# Fitting a minibinder to a four helix bundle protein

The surface this binder covers is mostly helical: a patch of phenylalanine and isoleucine side chains, bordered by charged residues and a short loop with exposed backbone. It belongs to a four helix bundle protein from Bacteria candidate phyla, and the binder is a helical miniprotein of 78 residues.

Target sequence: MSNQIQNPNDSKGEPLVPYGASKKRYDLGERTAKFGEEIIEFCQSLPNMLVNRPLINQLVRAGTSIGANYMEADGAESKKDFQHKISIAKKESKETMHWLRMVAKANPAKQEKCRTLWKEAHEFTLIFSSILKKKK

Starting binder: GKTRLEILRDKLDIFYDAIKDMRREIEELEEEMRRNGANEETEEELEQMKRAEADLWADFFHFLQAYINELLEELKRQ

Structure prediction before any mutation:
């Protein structure tokens, strides 16, 4: 059975396949927003330990800022502003990777989830790096 | 200032250049894997780059749709 992501049969006449069940949104705005939601959920799952409080504060801020800055870039009305917001989103993606490493150290039982989130943030850095590369 | 069409055109150009860059990096990694052999790390990196390319294409098409819609609106105003 093929599990490939399908071309959306997103006619507005609505195919029988439930929207989203076999179609994946590849919109960066949606993907970074969902990542921010996952970061929030993950942080809510962390043990209520004193060491976790500053880590959660940093991880939530950085992780949710990726999508916030991407959405600002999406609405930018100049190329300079667009690229500036993408550069901030990249910076926040790298910072998120750092805080996930710190949380993984403080919470060994959560290492697998940290690794999954870390890989997603890393993909954002790849995407944003490609967007920011200059041509001569 | 720039028109909305010009801004969307700039975004399309940026994403297309990003796609070309990602394609080049993918091809370079694929060639390295052929030359030196693949392993779990290089296969994971390749998969991440391919997912990144798909995201760049998706956003390119979203901006292309916006460009076409804006172009049609401009034609209606003429």
């Amino acid at each position: 059975m093929s599990n490939q992501i399908q071309n959306p049969n997103d006619s507005k006449g609505e195919p029988l396949v439930p929207y989203g069940a076999s179609k994946k949104r590849y919109d960066l705005g949606e993907r970074t927003a969902k990542f921010g939601e996952e970061i929030i959920e993950f942080c809510q799952s962390l043990p209520n330990m004193l060491v976790n409080r500053p880590l959660i504060n940093q991880l939530v801020r950085a992780g949710t800022s990726i999508g916030a800055n991407y959405m600002e870039a999406d609405g930018a009305e100049s190329k300079k502003d667009f690229q500036h917001k993408i550069s901030i989103a990249k910076k926040e993606s790298k910072e998120t990777m750092h805080w996930l490493r710190m949380v993984a150290k403080a919470n060994p039982a959560k290492q697998e989830k940290c690794r999954t989130l870390w890989k997603e943030a890393h993909e954002f850095t790849l995407i944003f790096s490609s967007i920011l590369k200059k041509k001569k | 200032g720039k028109t909305r069409l010009e801004i969307l055109r700039d975004k399309l150009d940026i994403f297309y250049d990003a796609i070309k860059d990602m394609r080049r990096e993918i091809e370079e990694l694929e060639e390295e894997m052929r030359r030196n052999g693949a392993n779990e790390e290089t296969e994971e990196e390749l998969e991440q780059m391919k997912r990144a390319e798909a995201d760049l294409w998706a956003d390119f098409f979203h901006f292309l749709q916006a460009y076409i819609n804006e172009l049609l609106e401009e034609l209606k105003r003429q």

All structures here are computer models, and every effect on binding is predicted from them, not measured. Each step alters the incumbent, the best design so far.

## 1. Glutamate in place of Lys11

This replacement is predicted to diminish binding, so the starting design stays. Lys11, in the binder's first helix, touches target Phe82 and hydrogen bonds to the backbone of target Asp74 and Ala76. With glutamate, the binder cannot be placed reliably. A negative charge may be unwelcome beside this acidic stretch.

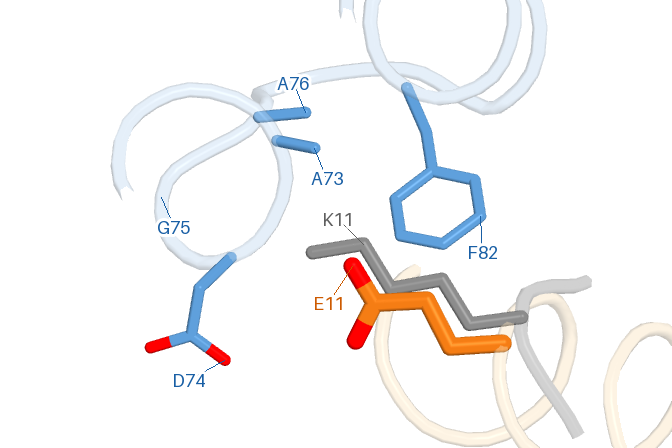
Glutamate (new, orange) in place of Lys11 (old, gray), with target Asp74, Ala76 and Phe82 in blue. The close-ups each come from a single predicted structure, whose polar contacts are dashed; some don't hold up in repeat predictions, and the text doesn't count them.

## 2. Phenylalanine in place of Asp55

Predicted binding gets a boost, making this the incumbent. In the binder's second helix, Asp55 forms a salt bridge with target Arg31 and touches target Ile127. The ring instead lies against target Tyr26, Asp27, Leu28 and Arg31. Broader packing may help, as may removing a negative charge near the target's aspartate.

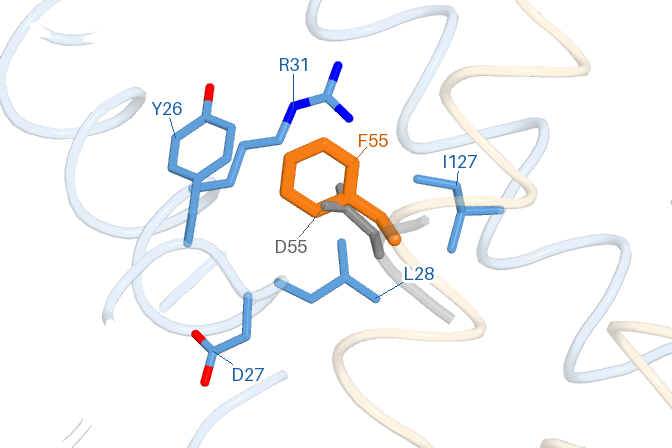
Phenylalanine in place of Asp55, with target Tyr26, Asp27, Leu28 and Arg31.

## 3. Leucine in place of Ala18

Leucine is predicted to diminish binding greatly and is dropped. The first-helix alanine sits against target Ser130 and Ile131, whereas leucine meets target Lys79, Phe82 and Gln83, with the binder docked differently. The original fit probably leaves no room for a larger side chain.

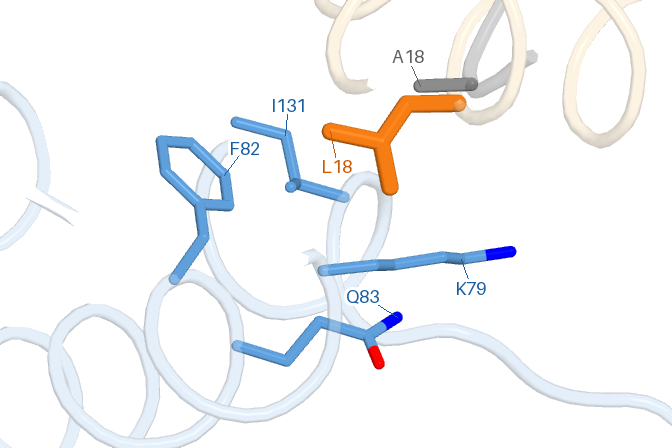
Leucine in place of Ala18, old binder overlaid on the new pose, with target Lys79, Phe82 and Gln83.

## 4. Tryptophan in place of Ile14

Modelled binding diminishes, and isoleucine stays. From the first helix, Ile14 reaches target Lys79, Phe82 and Ile131. Tryptophan trades target Ile131 for Ser78, and binder Lys11 loses touch with target Ala73 and Phe82. The bulky ring seems to disturb the packing around it.

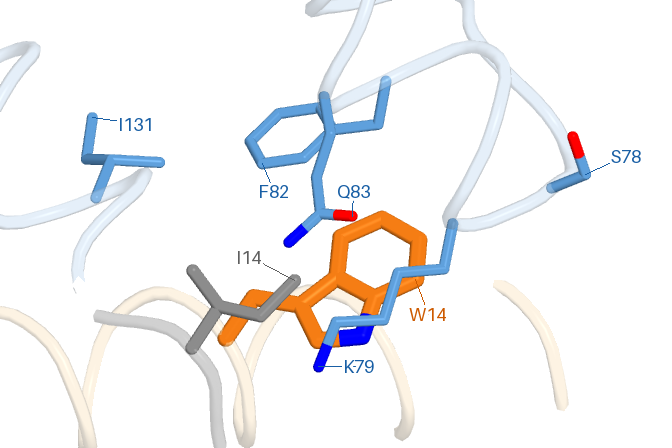
Tryptophan in place of Ile14, with target Ser78, Lys79, Phe82 and Ile131.

## 5. Threonine in place of Ile7

A large predicted boost in binding carries threonine into the incumbent. Early in the first helix, isoleucine simply rests on target Glu77. Threonine also hydrogen bonds to that residue's backbone and touches target Ser78, suggesting that a small polar group suits this loop. Binder Asp10 and His62 gain contacts with target Lys79 and Asp74 respectively, although binder Asp21 loses its salt bridge to target Lys133.

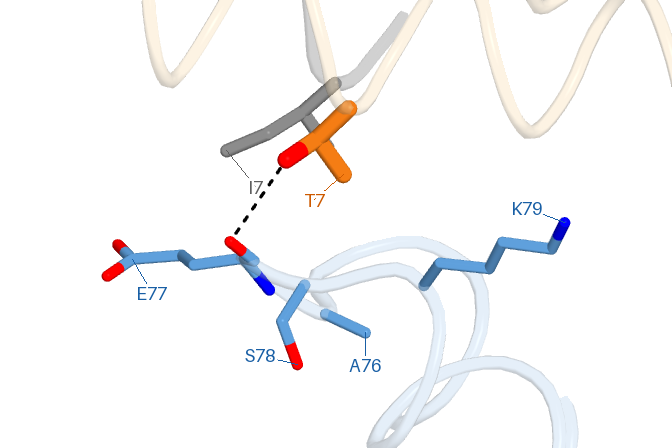
Threonine in place of Ile7, with target Glu77 and Ser78.

## 6. Glutamate in place of Lys2

Predicted binding is essentially unchanged, so the incumbent stands. Lys2, in a loop at the binder's start, has no lasting partner. Glutamate reaches target Ser78 and hydrogen bonds to the backbone of target Lys79, but the added contacts bring no evident benefit.

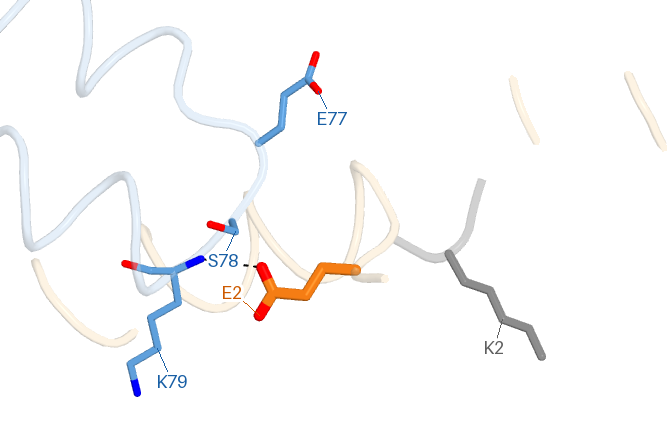
Glutamate in place of Lys2, old binder overlaid on the new pose, with target Ser78 and Lys79.

## 7. Valine in place of Ile14

This replacement sharply diminishes predicted binding and is discarded. One carbon smaller, valine keeps target Lys79, Phe82 and Ile131 but misses Gln83, which isoleucine now reaches. Binder His62 also leaves target Asp74, while binder Asp59 gains target Asp27. Looser packing may contribute, though it hardly explains so large an effect.

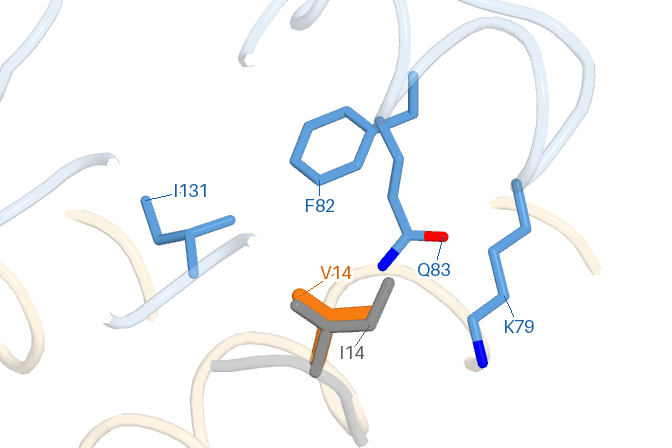
Valine in place of Ile14, with target Lys79, Phe82, Gln83 and Ile131.

## 8. Isoleucine in place of Leu56

Binding is predicted to diminish greatly, so leucine remains. From the second helix, it spans target Ile127 and Ile131, while isoleucine touches only the former. Branching nearer the backbone seems to fit this hydrophobic patch poorly, and new contacts with target Lys119 and Lys133 do not compensate.

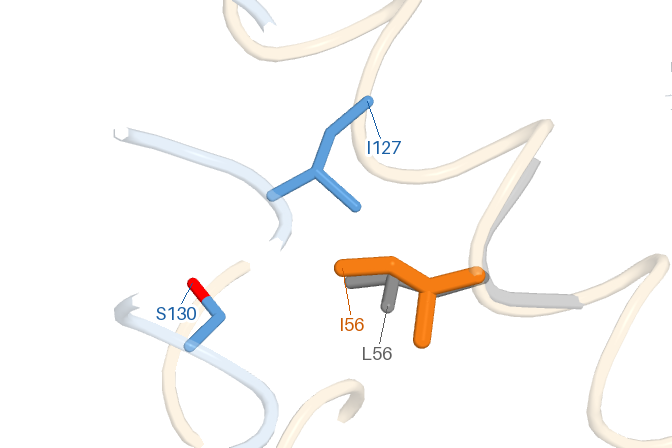
Isoleucine in place of Leu56, old binder overlaid on the new pose, with target Ile127 and Ser130.

## 9. Leucine in place of Arg51

The replacement diminishes computed binding and is not kept. Arg51, in the second helix, forms a salt bridge with target Glu123 despite lying near the positive target Arg31. Leucine rests against that arginine, and the backbone of binder Ala52 hydrogen bonds to the glutamate. The salt bridge apparently matters more than relief from repulsion.

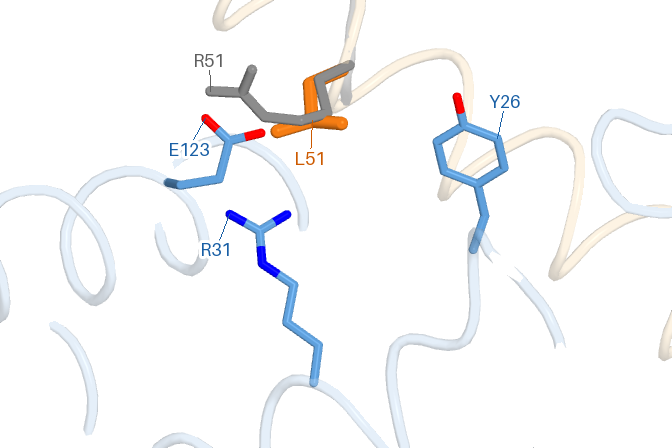
Leucine in place of Arg51, old binder overlaid on the new pose, with target Arg31 and Glu123.

## 10. Tyrosine in place of Thr7

Tyrosine is predicted to diminish binding steeply, leaving the incumbent as it is. It gives up threonine's hold on target Glu77 and Ser78 for a hydrogen bond to the backbone of target Asp74. Binder Lys11 loses its bonds to target Asp74 and Ala76, so the ring may be crowding the loop. Binder Asp21 regains target Lys133, to no avail.

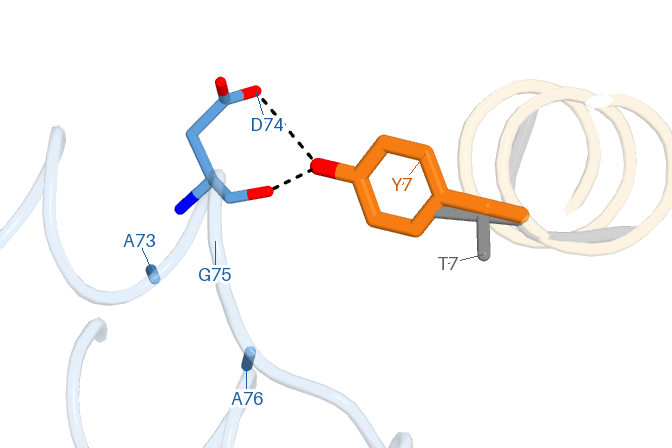
Tyrosine in place of Thr7, old binder overlaid on the new pose, with target Asp74 and Ala76.

## 11. Isoleucine in place of Lys11

Isoleucine is predicted to boost binding and joins the incumbent. It keeps the contact with target Phe82 but forfeits lysine's hydrogen bonds to the backbone of target Ala73, Asp74 and Ala76. Binder Arg4 takes over at target Asp74 and Ala76. The gain may reflect a division of labor, with isoleucine covering the aromatic ring and arginine satisfying the backbone.

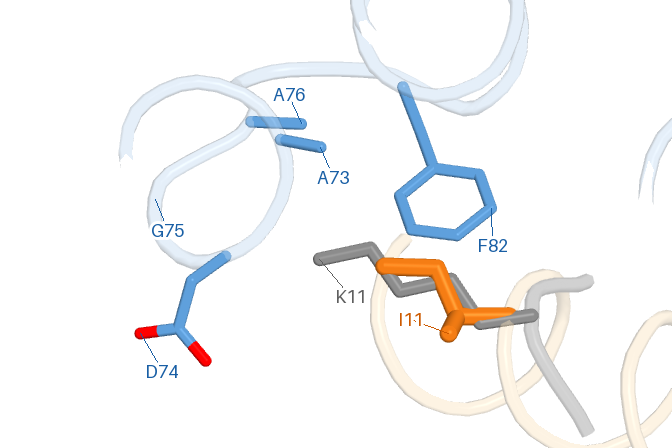
Isoleucine in place of Lys11, with target Asp74, Ala76 and Phe82.

## 12. Glutamate in place of Lys2

On the newer incumbent, this replacement again leaves predicted binding about level and is set aside. As before, glutamate finds target Ser78 and the backbone of target Lys79, where lysine holds nothing steadily. Pinning down a flexible end may cost as much as it returns.

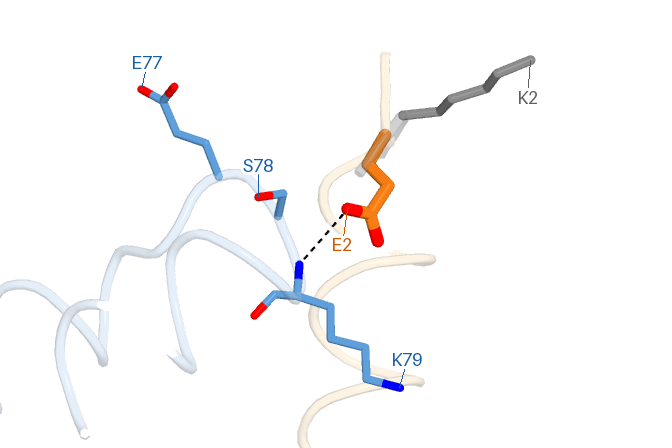
Glutamate in place of Lys2, with target Glu77, Ser78 and Lys79.

## 13. Alanine in place of Arg51

Predicted binding diminishes, so arginine stays. Alanine only grazes target Glu123 and cannot form the salt bridge. Nearby, binder Phe55 shifts from target Asp27 to Ile127, and binder His62 bonds to that aspartate. Since leucine also falls short, the missing charge is a plausible common cause.

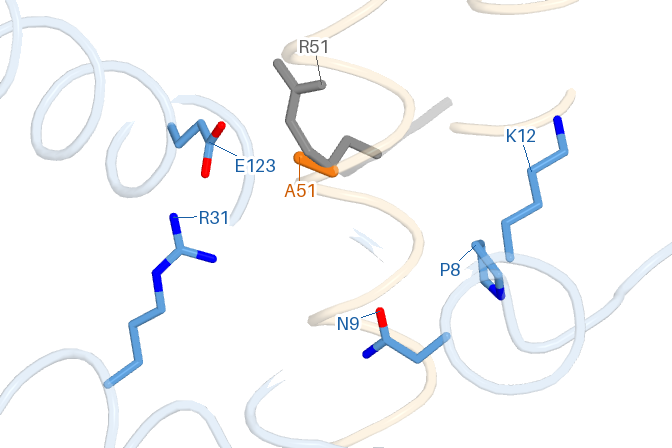
Alanine in place of Arg51, with target Arg31 and Glu123.

## 14. Serine in place of both Phe15 and Phe55

Together these replacements are predicted to boost binding, and both are carried forward. In the first helix, Phe15 lies against target Phe82 and Ile131, while Ser15 has no consistent partner. Phe55 spreads across target Pro8, Asn9, Tyr26, Asp27, Leu28 and Arg31. Ser55 instead hydrogen bonds to target Arg31 and the backbone of target Tyr26, and touches target Leu28 and Ile127.

Among other shifts, binder Ala18 gains target Ile131, and binder Asp21 engages target Ser130 and Lys133. Shedding bulk may let the helices settle better, but neither serine can be credited alone.

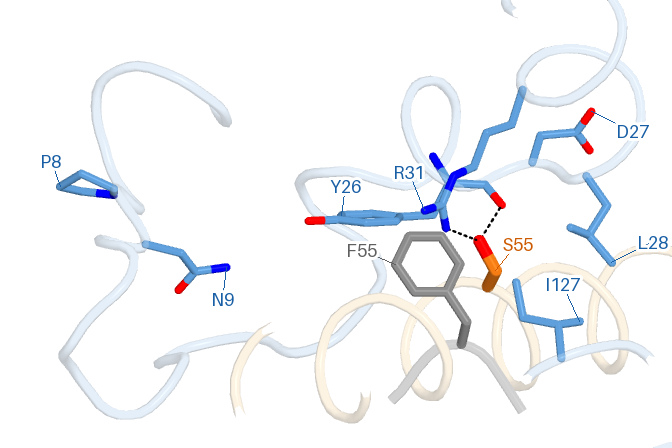
Serine in place of Phe55, with target Tyr26, Leu28, Arg31 and Ile127.

## 15. Histidine in place of Glu25

Modelled binding hardly moves, and the incumbent is retained. Late in the first helix, glutamate only brushes target Lys133, and histidine makes no lasting contact. Binder Asp21 adds packing against target Ser130, but position 25 itself looks peripheral.

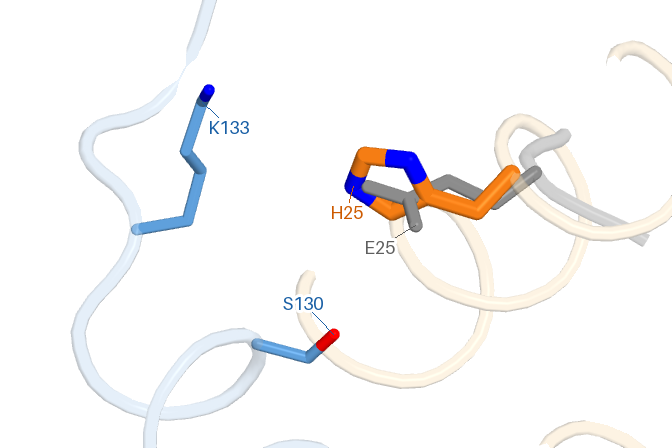
Histidine in place of Glu25, with target Ser130 and Lys133.

## 16. Valine in place of Leu56

Valine is predicted to diminish binding and is dropped. Like isoleucine, it keeps target Ile127 but loses Ile131, again suggesting that leucine's reach matters. Binder Asp21 also loses its hydrogen bond to target Ser130 and its salt bridge to target Lys133.

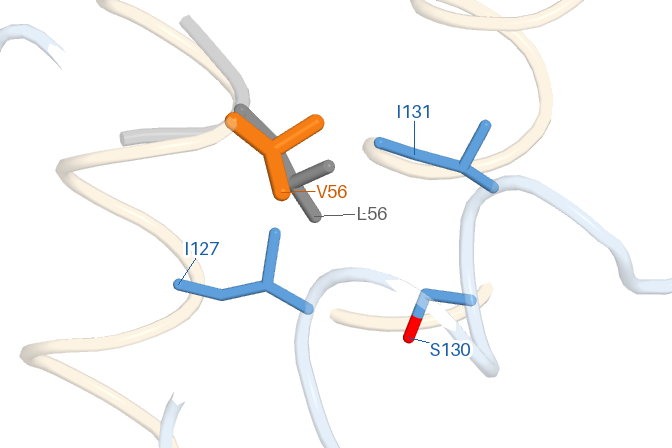
Valine in place of Leu56, with target Ile127, Ser130 and Ile131.

## 17. Valine in place of Ile14

This time predicted binding holds about steady, and the incumbent keeps isoleucine. Valine retains target Lys79 and Ile131 but loses Phe82 and Gln83, while binder Arg4 loses its bonds to the target backbone. The contacts do not explain the contrast with step 7, but the cost of a replacement evidently depends on the surrounding sequence.

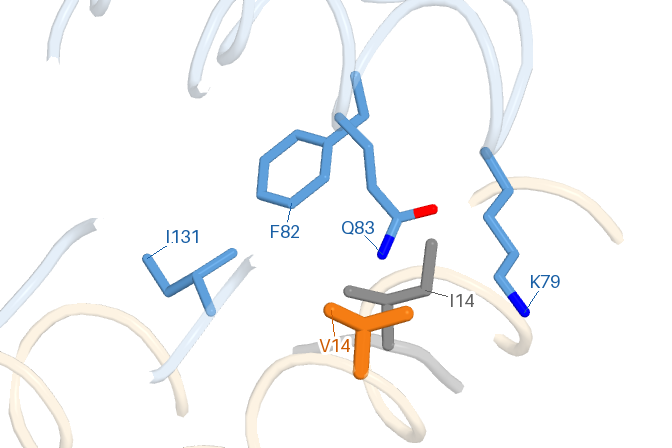
Valine in place of Ile14, with target Lys79, Phe82, Gln83 and Ile131.

## 18. Alanine in place of Glu47

No appreciable change in binding is predicted, so glutamate stays. Neither side chain at this second-helix position steadily meets the target. The backbone of binder Arg51 loses a hydrogen bond to target Arg31, seemingly at little cost.

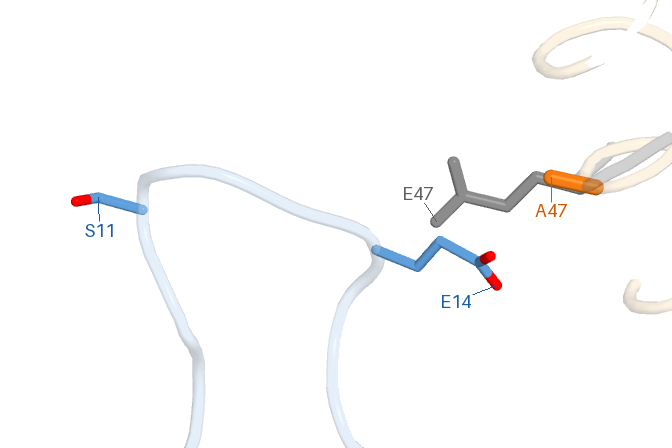
Alanine in place of Glu47, with target Ser11 and Glu14.

## What this target wants

The best design comes from step 14. It carries Thr7, Ile11, Ser15 and Ser55, has a confidently modelled interface, and is predicted to bind far better than the starting design.

Final binder: GKTRLETLRDILDISYDAIKDMRREIEELEEEMRRNGANEETEEELEQMKRAEASLWADFFHFLQAYINELLEELKRQ

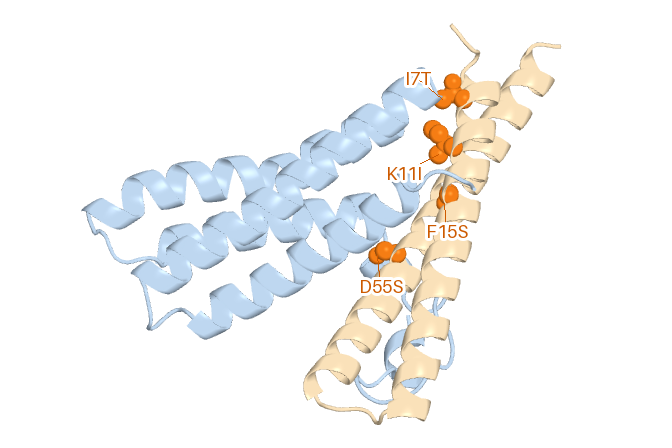
The final complex, with the target pale blue, the binder pale orange and side chains that differ from the start as orange spheres.

The predictions favor a closely fitted hydrophobic center. Binder Ile11 and Ile14 cover target Phe82, binder Leu56 spans target Ile127 and Ile131, and the binder's small Ala18 tucks against target Ser130 and Ile131.

Around that center, they favor polar partners: binder Thr7 and Arg4 for the backbone in and beside the target's loop, and a positive binder Arg51 for target Glu123. At binder position 55, phenylalanine is preferred to aspartate, and a hydrogen-bonding serine does better still when paired with Ser15.

On the binder, the predictions argue against extra bulk at positions 7, 14 and 18, a negative charge at 11, an uncharged residue at 51, and isoleucine or valine at 56. Valine at 14 is neutral at best.